# Design review: a minibinder for a BlaI/MecI/CopY family regulator

Target, a BlaI/MecI/CopY family transcriptional regulator from Verrucomicrobiae (possibly one domain): MAGKPASSLTDNEWFLMNIVWELKRCAARDACKLAEERHGWAASTTKTYLSRLVEKGRLKATRIGNSFLYEPKSSLGASLREAADQLLEKMPGAFGGPLLAYMIGKTPLGADDVAALRKVLEEAEDDPDDGGGRP

Starting binder, 91 residues: SYEEEIEELFEELYEAYEEGDEEGFAETFRELLELEDEIEEDPEEGEEYERLFDRLIFEVMDKMFEKSGARREFRPFIRMLKGAIKFYEEN

Backbone model:
Amino acid sequence: MAGKPASSLTDNEWFLMNIVWELKRCAARDACKLAEERHGWAASTTKTYLSRLVEKGRLKATRIGNSFLYEPKSSLGASLREAADQLLEKMPGAFGGPLLAYMIGKTPLGADDVAALRKVLEEAEDDPDDGGGRP
Amino acid sequence: SYEEEIEELFEELYEAYEEGDEEGFAETFRELLELEDEIEEDPEEGEEYERLFDRLIFEVMDKMFEKSGARREFRPFIRMLKGAIKFYEEN
């Protein structure tokens, strides 16, 4: 029986990831403030999700003095690439790829993130099975 | 004016997906992009039809990913893009 890969994030976990991506780096207090303003979360709820995201490898926590500073382990663009890969495993790239590319083009991402996503979409169409050497 | 044409093309797009018609899908999507470019040049109607375009794109994608069993994977993608795809997340 095939083992399960690491589970994907829940909707609530994605909400918090967006807050941390927006803040780039934040103390728990900063994330808690935005989560309360936007989603009505109690601070304890937000702190629980921060811990879960660290455990799932989506955030890293760095000790700064007596506090922790949280930041994403992967950029928003890299995370979109990962999500797009998962979507394209369930749908032929000829259908999903163009629509995903259109949506990404409407997103206020930085140029580096756009380039990385475009490369993933192009590679999914051109060379899906390249197991060759590693220079 | 453009409303009927847009809606018909999005219906064709979804039908091509349902039939597995990759070439038809690519052609229809190209026609949609050409129509979007034409609409953007119209100073009176461009904004209204751009919103219709965005709505219909999301509706087609939502149907496609639900039918393929990938809607669970699609919603996180939308969450990450929510600033650009606001109408899908209005509620």

The site was largely helical and hydrophobic. The binder's first three helices faced target residues Leu87 to Lys106, while its fourth reached target Trp14, Trp21 and Leu80. Every structure and binding outcome here was computed, not measured. Each candidate carried replacements in the reference, the best binder up to that point.

Candidate 1. In the prediction, p.Phe25Ile with p.Phe65Thr severely compromised binding. Binder Phe25, in helix 2, had rested on target Phe95 and Leu99, and binder Phe65, in helix 3, on target Leu87 and Met91. Smaller, branched side chains may have covered this surface poorly, but no reliable pose emerged to separate their effects.

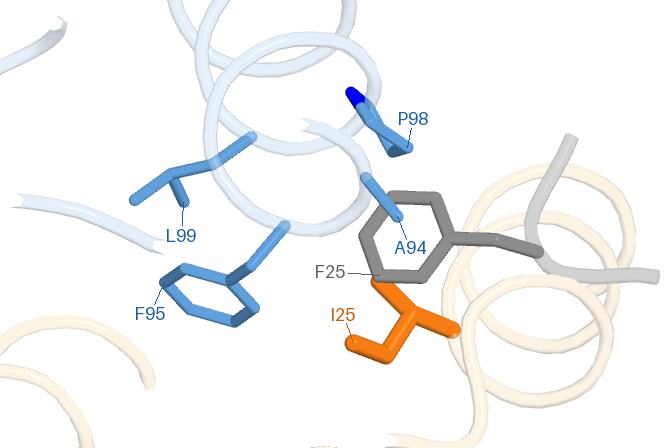
The p.Phe25Ile replacement near target Phe95 and Leu99, with the old side chain gray, the new one orange and target residues blue. These views use one predicted model apiece and draw its polar contacts as dashes; a bond that most other predictions lack is treated as absent in the text.

Candidate 2. With p.Glu22Trp and p.Ser68Trp, predicted affinity worsened sharply. Binder Glu22 had lain against target Ala94 and Phe95, while binder Ser68 had grazed target Lys90 and Met91. Two bulky rings may have crowded the interface edge, though the complex could not be modelled with confidence.

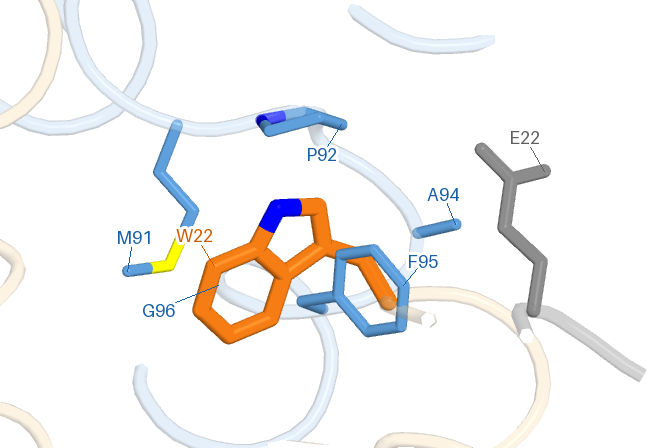
The p.Glu22Trp replacement near target Ala94 and Phe95, with the variant overlaid on the earlier pose.

Candidate 3. The p.Glu36Arg form was predicted to perform better than the reference, and replaced it. In helix 2, arginine kept the glutamate's packing on target Tyr102 but gave up its hydrogen bond to that residue and its salt bridge to target Lys106. Binder Phe53 took over from Phe29 against the tyrosine. These contacts did not readily explain the gain.

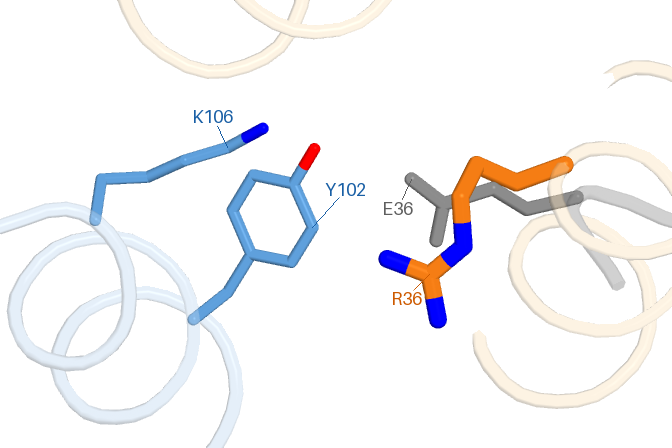
The p.Glu36Arg replacement beside target Tyr102 and Lys106.

Candidate 4. Modelled binding under p.Phe25Trp and p.Phe29Pro was greatly impaired, with no dependable pose. The two binder phenylalanines had together covered target Phe95, Pro98 and Leu99. Proline lacks a backbone amide hydrogen and could have disrupted helix 2, while tryptophan may have been too large.

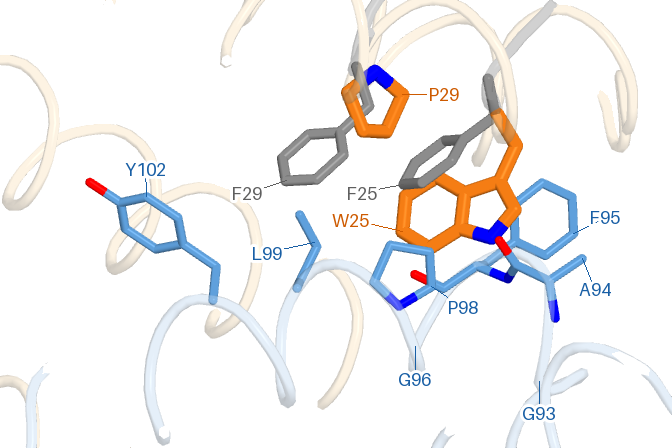
The p.Phe25Trp and p.Phe29Pro replacements near target Phe95, Pro98 and Leu99, overlaid on the earlier pose.

Candidate 5. Together, p.Arg36Val and p.Asp54Glu appeared to compromise predicted binding. Valine lost the arginine's contact with target Tyr102. In helix 3, the longer glutamate kept the salt bridge to target Lys106 but not the aspartate's hydrogen bond to Tyr102. Weaker engagement of that tyrosine was a plausible cause.

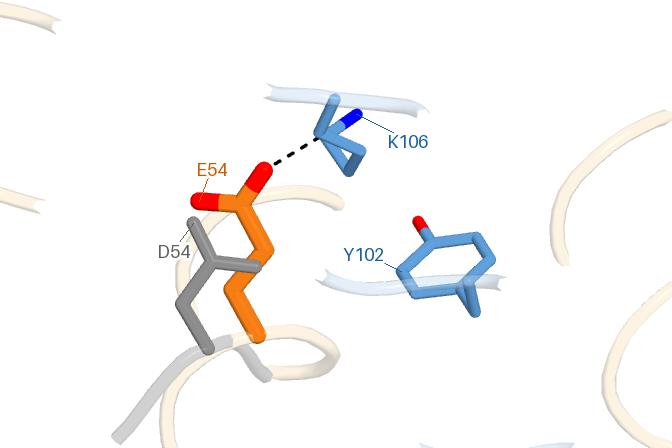
The p.Asp54Glu replacement beside target Tyr102 and Lys106.

Candidate 6. Under p.Met61Val, p.Phe65Arg, p.Arg72Lys and p.Glu73Ser, computed affinity fell steeply, and the pose was uncertain. Binder Met61 had reached target Leu99, Leu100 and Met103. Binder Phe65 and Glu73 had both touched target Leu87, with Glu73 also pairing with target Lys90; binder Arg72 had no lasting partner. Shortening a central side chain and putting charge on a hydrophobic patch could both have hurt.

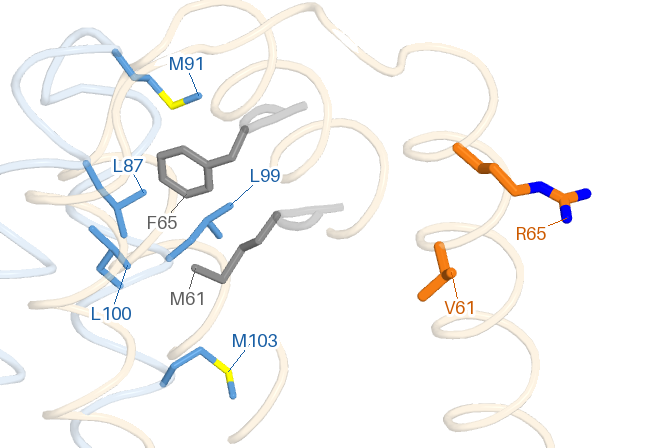
The p.Met61Val and p.Phe65Arg replacements near target Leu87, Met91 and Leu99, overlaid on the earlier pose.

Candidate 7. The form with p.Phe58Tyr and p.Pro76Glu outperformed the reference in the prediction and succeeded it. Binder Glu76 kept the proline's contact with target Trp14 and added a hydrogen bond to target Ser8, whereas binder Tyr58 lost the phenylalanine's contact with target Met103. The new bond, or a more regular helix 4, may have helped, but neither replacement was tested alone.

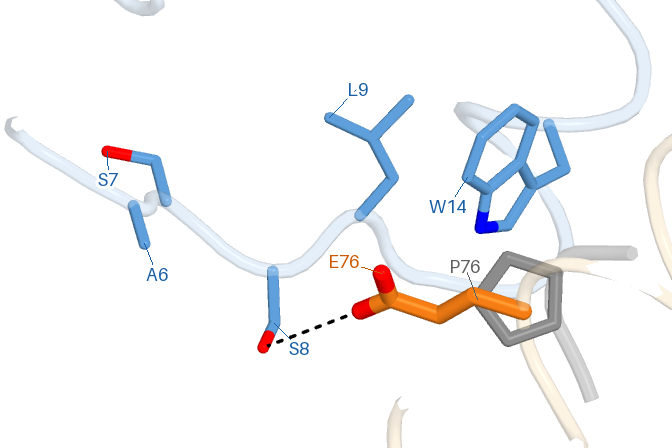
The p.Pro76Glu replacement near target Ser8 and Trp14.

Candidate 8. Predicted binding under p.Phe74Gln and p.Glu90Gln was impaired. Binder Phe74, in helix 4, had leaned on target Leu87, which the polar glutamine only brushed. Neutralizing binder Glu90, near the C-terminus, removed a salt bridge to target Arg38. Either loss could have outweighed the contacts gained elsewhere.

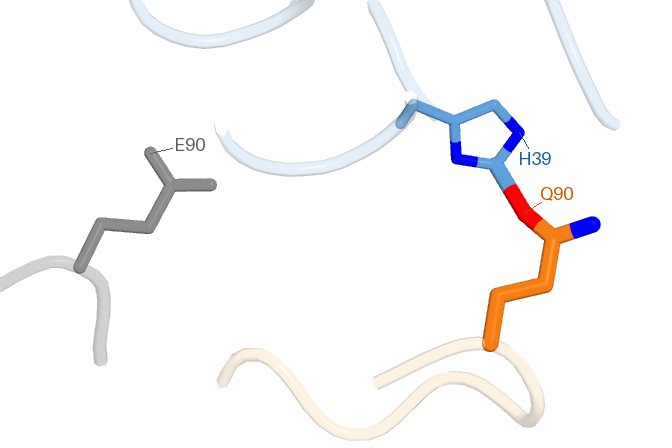
The p.Glu90Gln replacement near target His39, with the old binder overlaid on the new pose.

Candidate 9. In the model, p.Asp21Trp with p.Met80Glu weakened binding. Binder loop position 21 skimmed target Phe95 both before and after. Binder Met80, in helix 4, had nestled among target Trp14, Trp21, Leu76, Ser79 and Leu80, and glutamate kept only Trp14. A new salt bridge to target Arg58 apparently did not repay the lost packing.

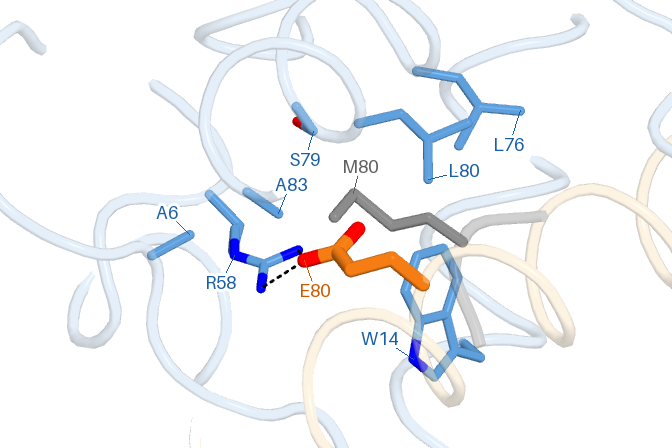
The p.Met80Glu replacement near target Trp14, Arg58 and Leu80.

Candidate 10. With p.Asp54Ser and p.Val60Phe, predicted affinity worsened. Binder Phe60 packed against target Leu99 more fully than valine had, although binder Met64 lost target Phe95. Serine, short and uncharged, made neither the aspartate's hydrogen bond to target Tyr102 nor its salt bridge to target Lys106, which may have been the greater cost.

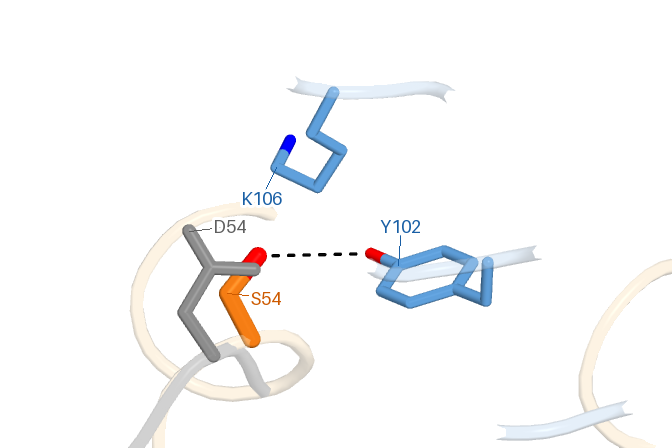
The p.Asp54Ser replacement beside target Tyr102 and Lys106.

Candidate 11. The form with p.Phe29Tyr, p.Arg36Lys, p.Glu50Gln and p.Ile57Leu was modelled on a par with the reference, which stayed. Binder Tyr29 still met target Pro98 and Leu99, and binder Lys36 still met target Tyr102. Binder Gln50 traded a salt bridge to target Lys106 for a hydrogen bond to Tyr102, and binder Leu57 added target Leu99. These conservative changes seemed to balance out.

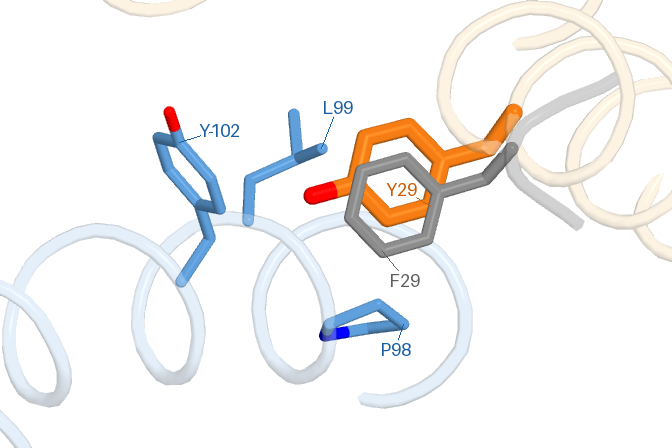
The p.Phe29Tyr replacement near target Pro98, Leu99 and Tyr102.

Candidate 12. Modelled binding under p.Asp21Asn, p.Phe25Met, p.Ala70Val and p.Ile78Val was severely impaired. Binder Met25 kept target Phe95 but lost Leu99, and binder Tyr17, Asn21 and Glu22 all slipped off Phe95. Binder Val70 added target Leu87, while position 78 still only grazed target Met103. Loosened packing around Phe95 was the likeliest explanation, though no replacement was isolated.

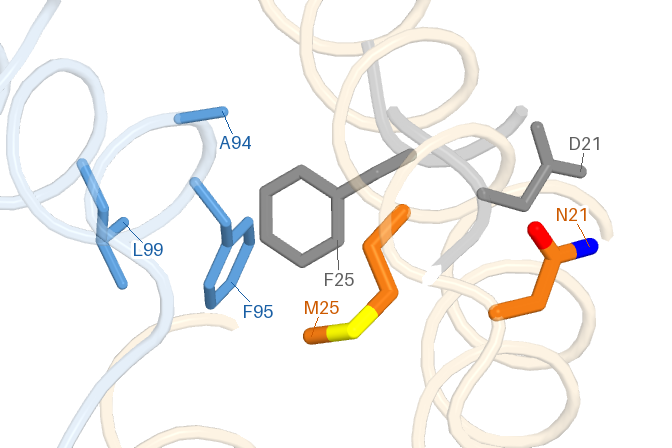
The p.Phe25Met and p.Asp21Asn replacements near target Ala94, Phe95 and Leu99.

Candidate 13. In the prediction, p.Phe77Tyr with p.Phe87Leu appeared neutral, and neither was kept. Binder Tyr77, in helix 4, lost target Ala84 and Ile104 but hydrogen-bonded to the backbone of target Leu100, perhaps offsetting the cost of a hydroxyl in a hydrophobic pocket. In helix 5, leucine dropped the phenylalanine's contact with target Glu22.

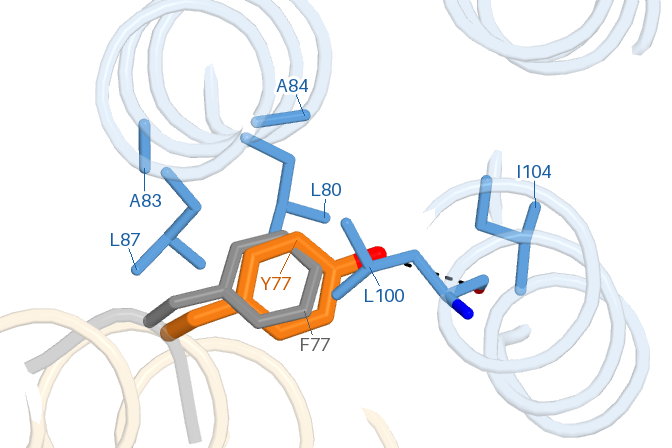
The p.Phe77Tyr replacement among target Leu80, Leu87, Leu100 and Ile104.

Candidate 14. With p.Ser1Gly and p.Tyr17Phe, computed affinity was maintained and the reference stood. The binder's first residue made no lasting target contact in either form. In helix 1, phenylalanine covered target Met91 and Phe95 as tyrosine had, suggesting that the hydroxyl contributed little.

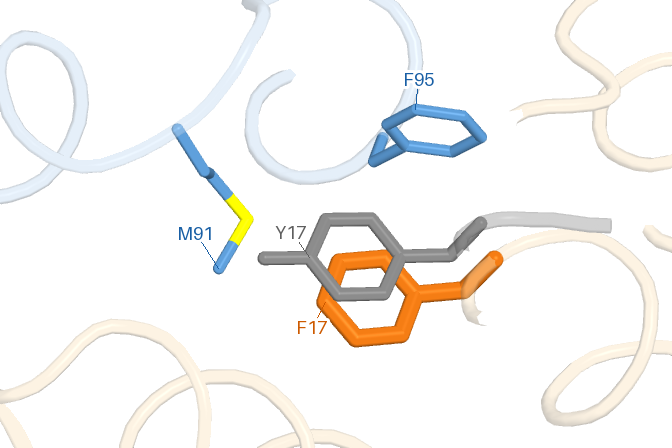
The p.Tyr17Phe replacement beside target Met91 and Phe95.

Candidate 15. The form with p.Phe29Met, p.Glu40Arg, p.Phe65Ala and p.Lys82Pro was predicted to bind better and became the reference. In the loop after helix 4, binder Pro82 met target Leu76, Pro108 and Leu109, where lysine had found no steady partner. Binder Met29 retained target Pro98 and Leu99. Binder Ala65 largely vacated target Leu87 and Met91, but binder Met61 took up both. The new patch and this repacking may have outweighed placing binder Arg40 near the like charge of target Lys106.

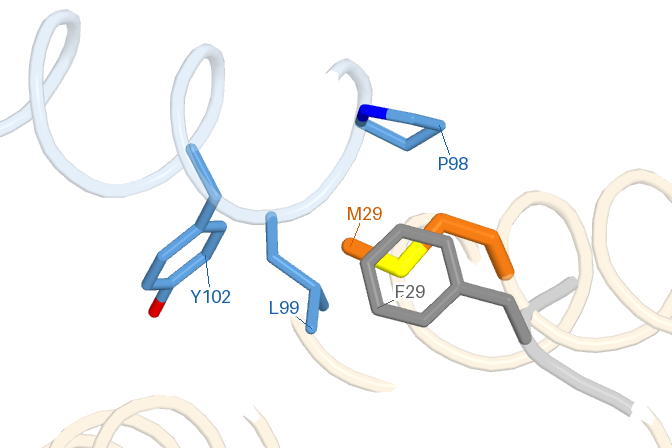
The p.Phe29Met replacement near target Pro98, Leu99 and Tyr102.

Candidate 16. Predicted binding under p.Glu22Phe, p.Arg36Ala, p.Asp54Ser and p.Arg79Val was impaired. Binder Phe22 lost target Phe95, and binder Ser54 lost the bonds to target Tyr102 and Lys106; position 36 only brushed Tyr102 either way. Binder Val79 gained target Phe15 but surrendered the salt bridge to target Asp11, which passed to binder Arg75. Several losses could have contributed.

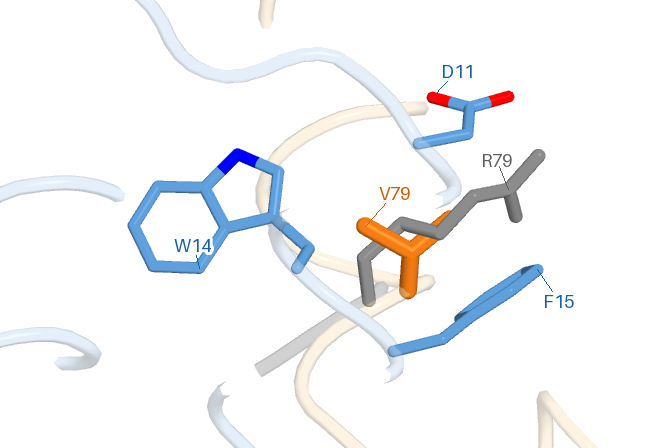
The p.Arg79Val replacement near target Asp11, Trp14 and Phe15.

Candidate 17. Together, p.Arg36Ile and p.Met80Leu appeared to compromise modelled binding. Binder position 36 remained marginal against target Tyr102. Leucine kept most of the methionine's partners, exchanging target Ala83 for Leu76, while binder Glu76 lost target Trp14 and binder Pro82 lost target Pro108. Its branched shape may have shifted these neighbours, but the contacts explained the decline only weakly.

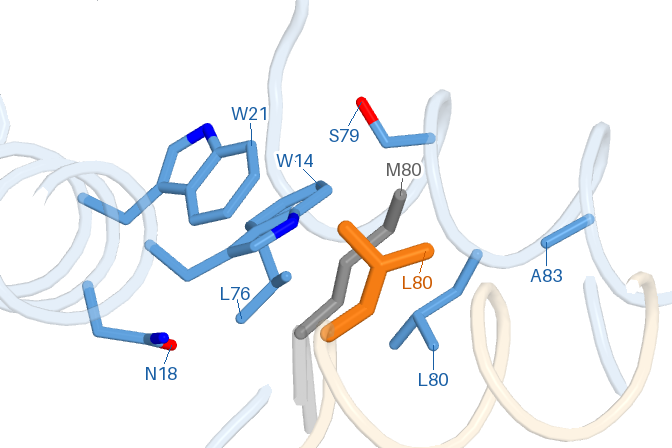
The p.Met80Leu replacement among target Trp14, Trp21, Leu76 and Leu80.

The best design was candidate 15, predicted to bind far better than the start, with a confidently modelled interface. It carried p.Phe29Met, p.Glu36Arg, p.Glu40Arg, p.Phe58Tyr, p.Phe65Ala, p.Pro76Glu and p.Lys82Pro.

Final binder: SYEEEIEELFEELYEAYEEGDEEGFAETMRELLELRDEIREDPEEGEEYERLFDRLIYEVMDKMAEKSGARREFREFIRMLPGAIKFYEEN

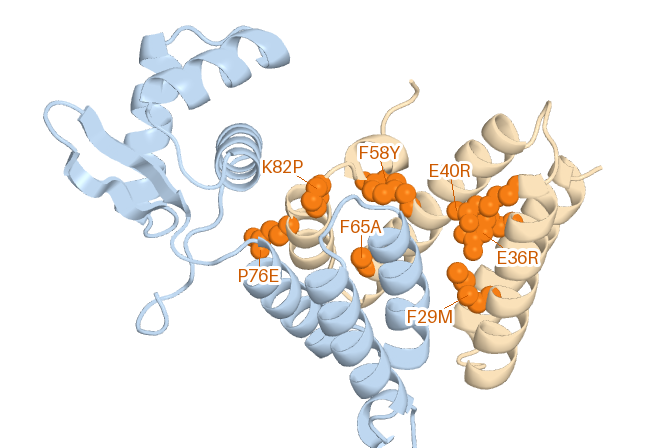
The whole final complex, with the target pale blue, the binder pale orange and side chains differing from the start as orange spheres.

The predictions favored continuous hydrophobic cover of target Leu87 through Met103, supplied by binder Phe25, Met61, Met64, Phe74 and an aromatic ring at 77. Beyond it, they favored flexible binder Met80 against target Trp14 and Trp21, and binder Pro82 against target Pro108 and Leu109. The preferred polar partners were binder Asp54 for target Tyr102 and Lys106, binder Arg79 for target Asp11, and glutamate at binder 76 beside target Trp14. Arginine at binder 36 was the only individually tested gain, and lysine there was tolerated in combination. Binder position 17 accepted phenylalanine, 29 tyrosine or methionine, and 65 alanine when Met61 filled in.

The predictions disfavored replacing binder Phe25, Asp54 or Met80, shortening 36 or 61, making 74 polar, putting proline inside helix 2, and adding bulky rings at 22 and 68. Each of these warnings came from combined replacements, so the blame on any single position remained an inference.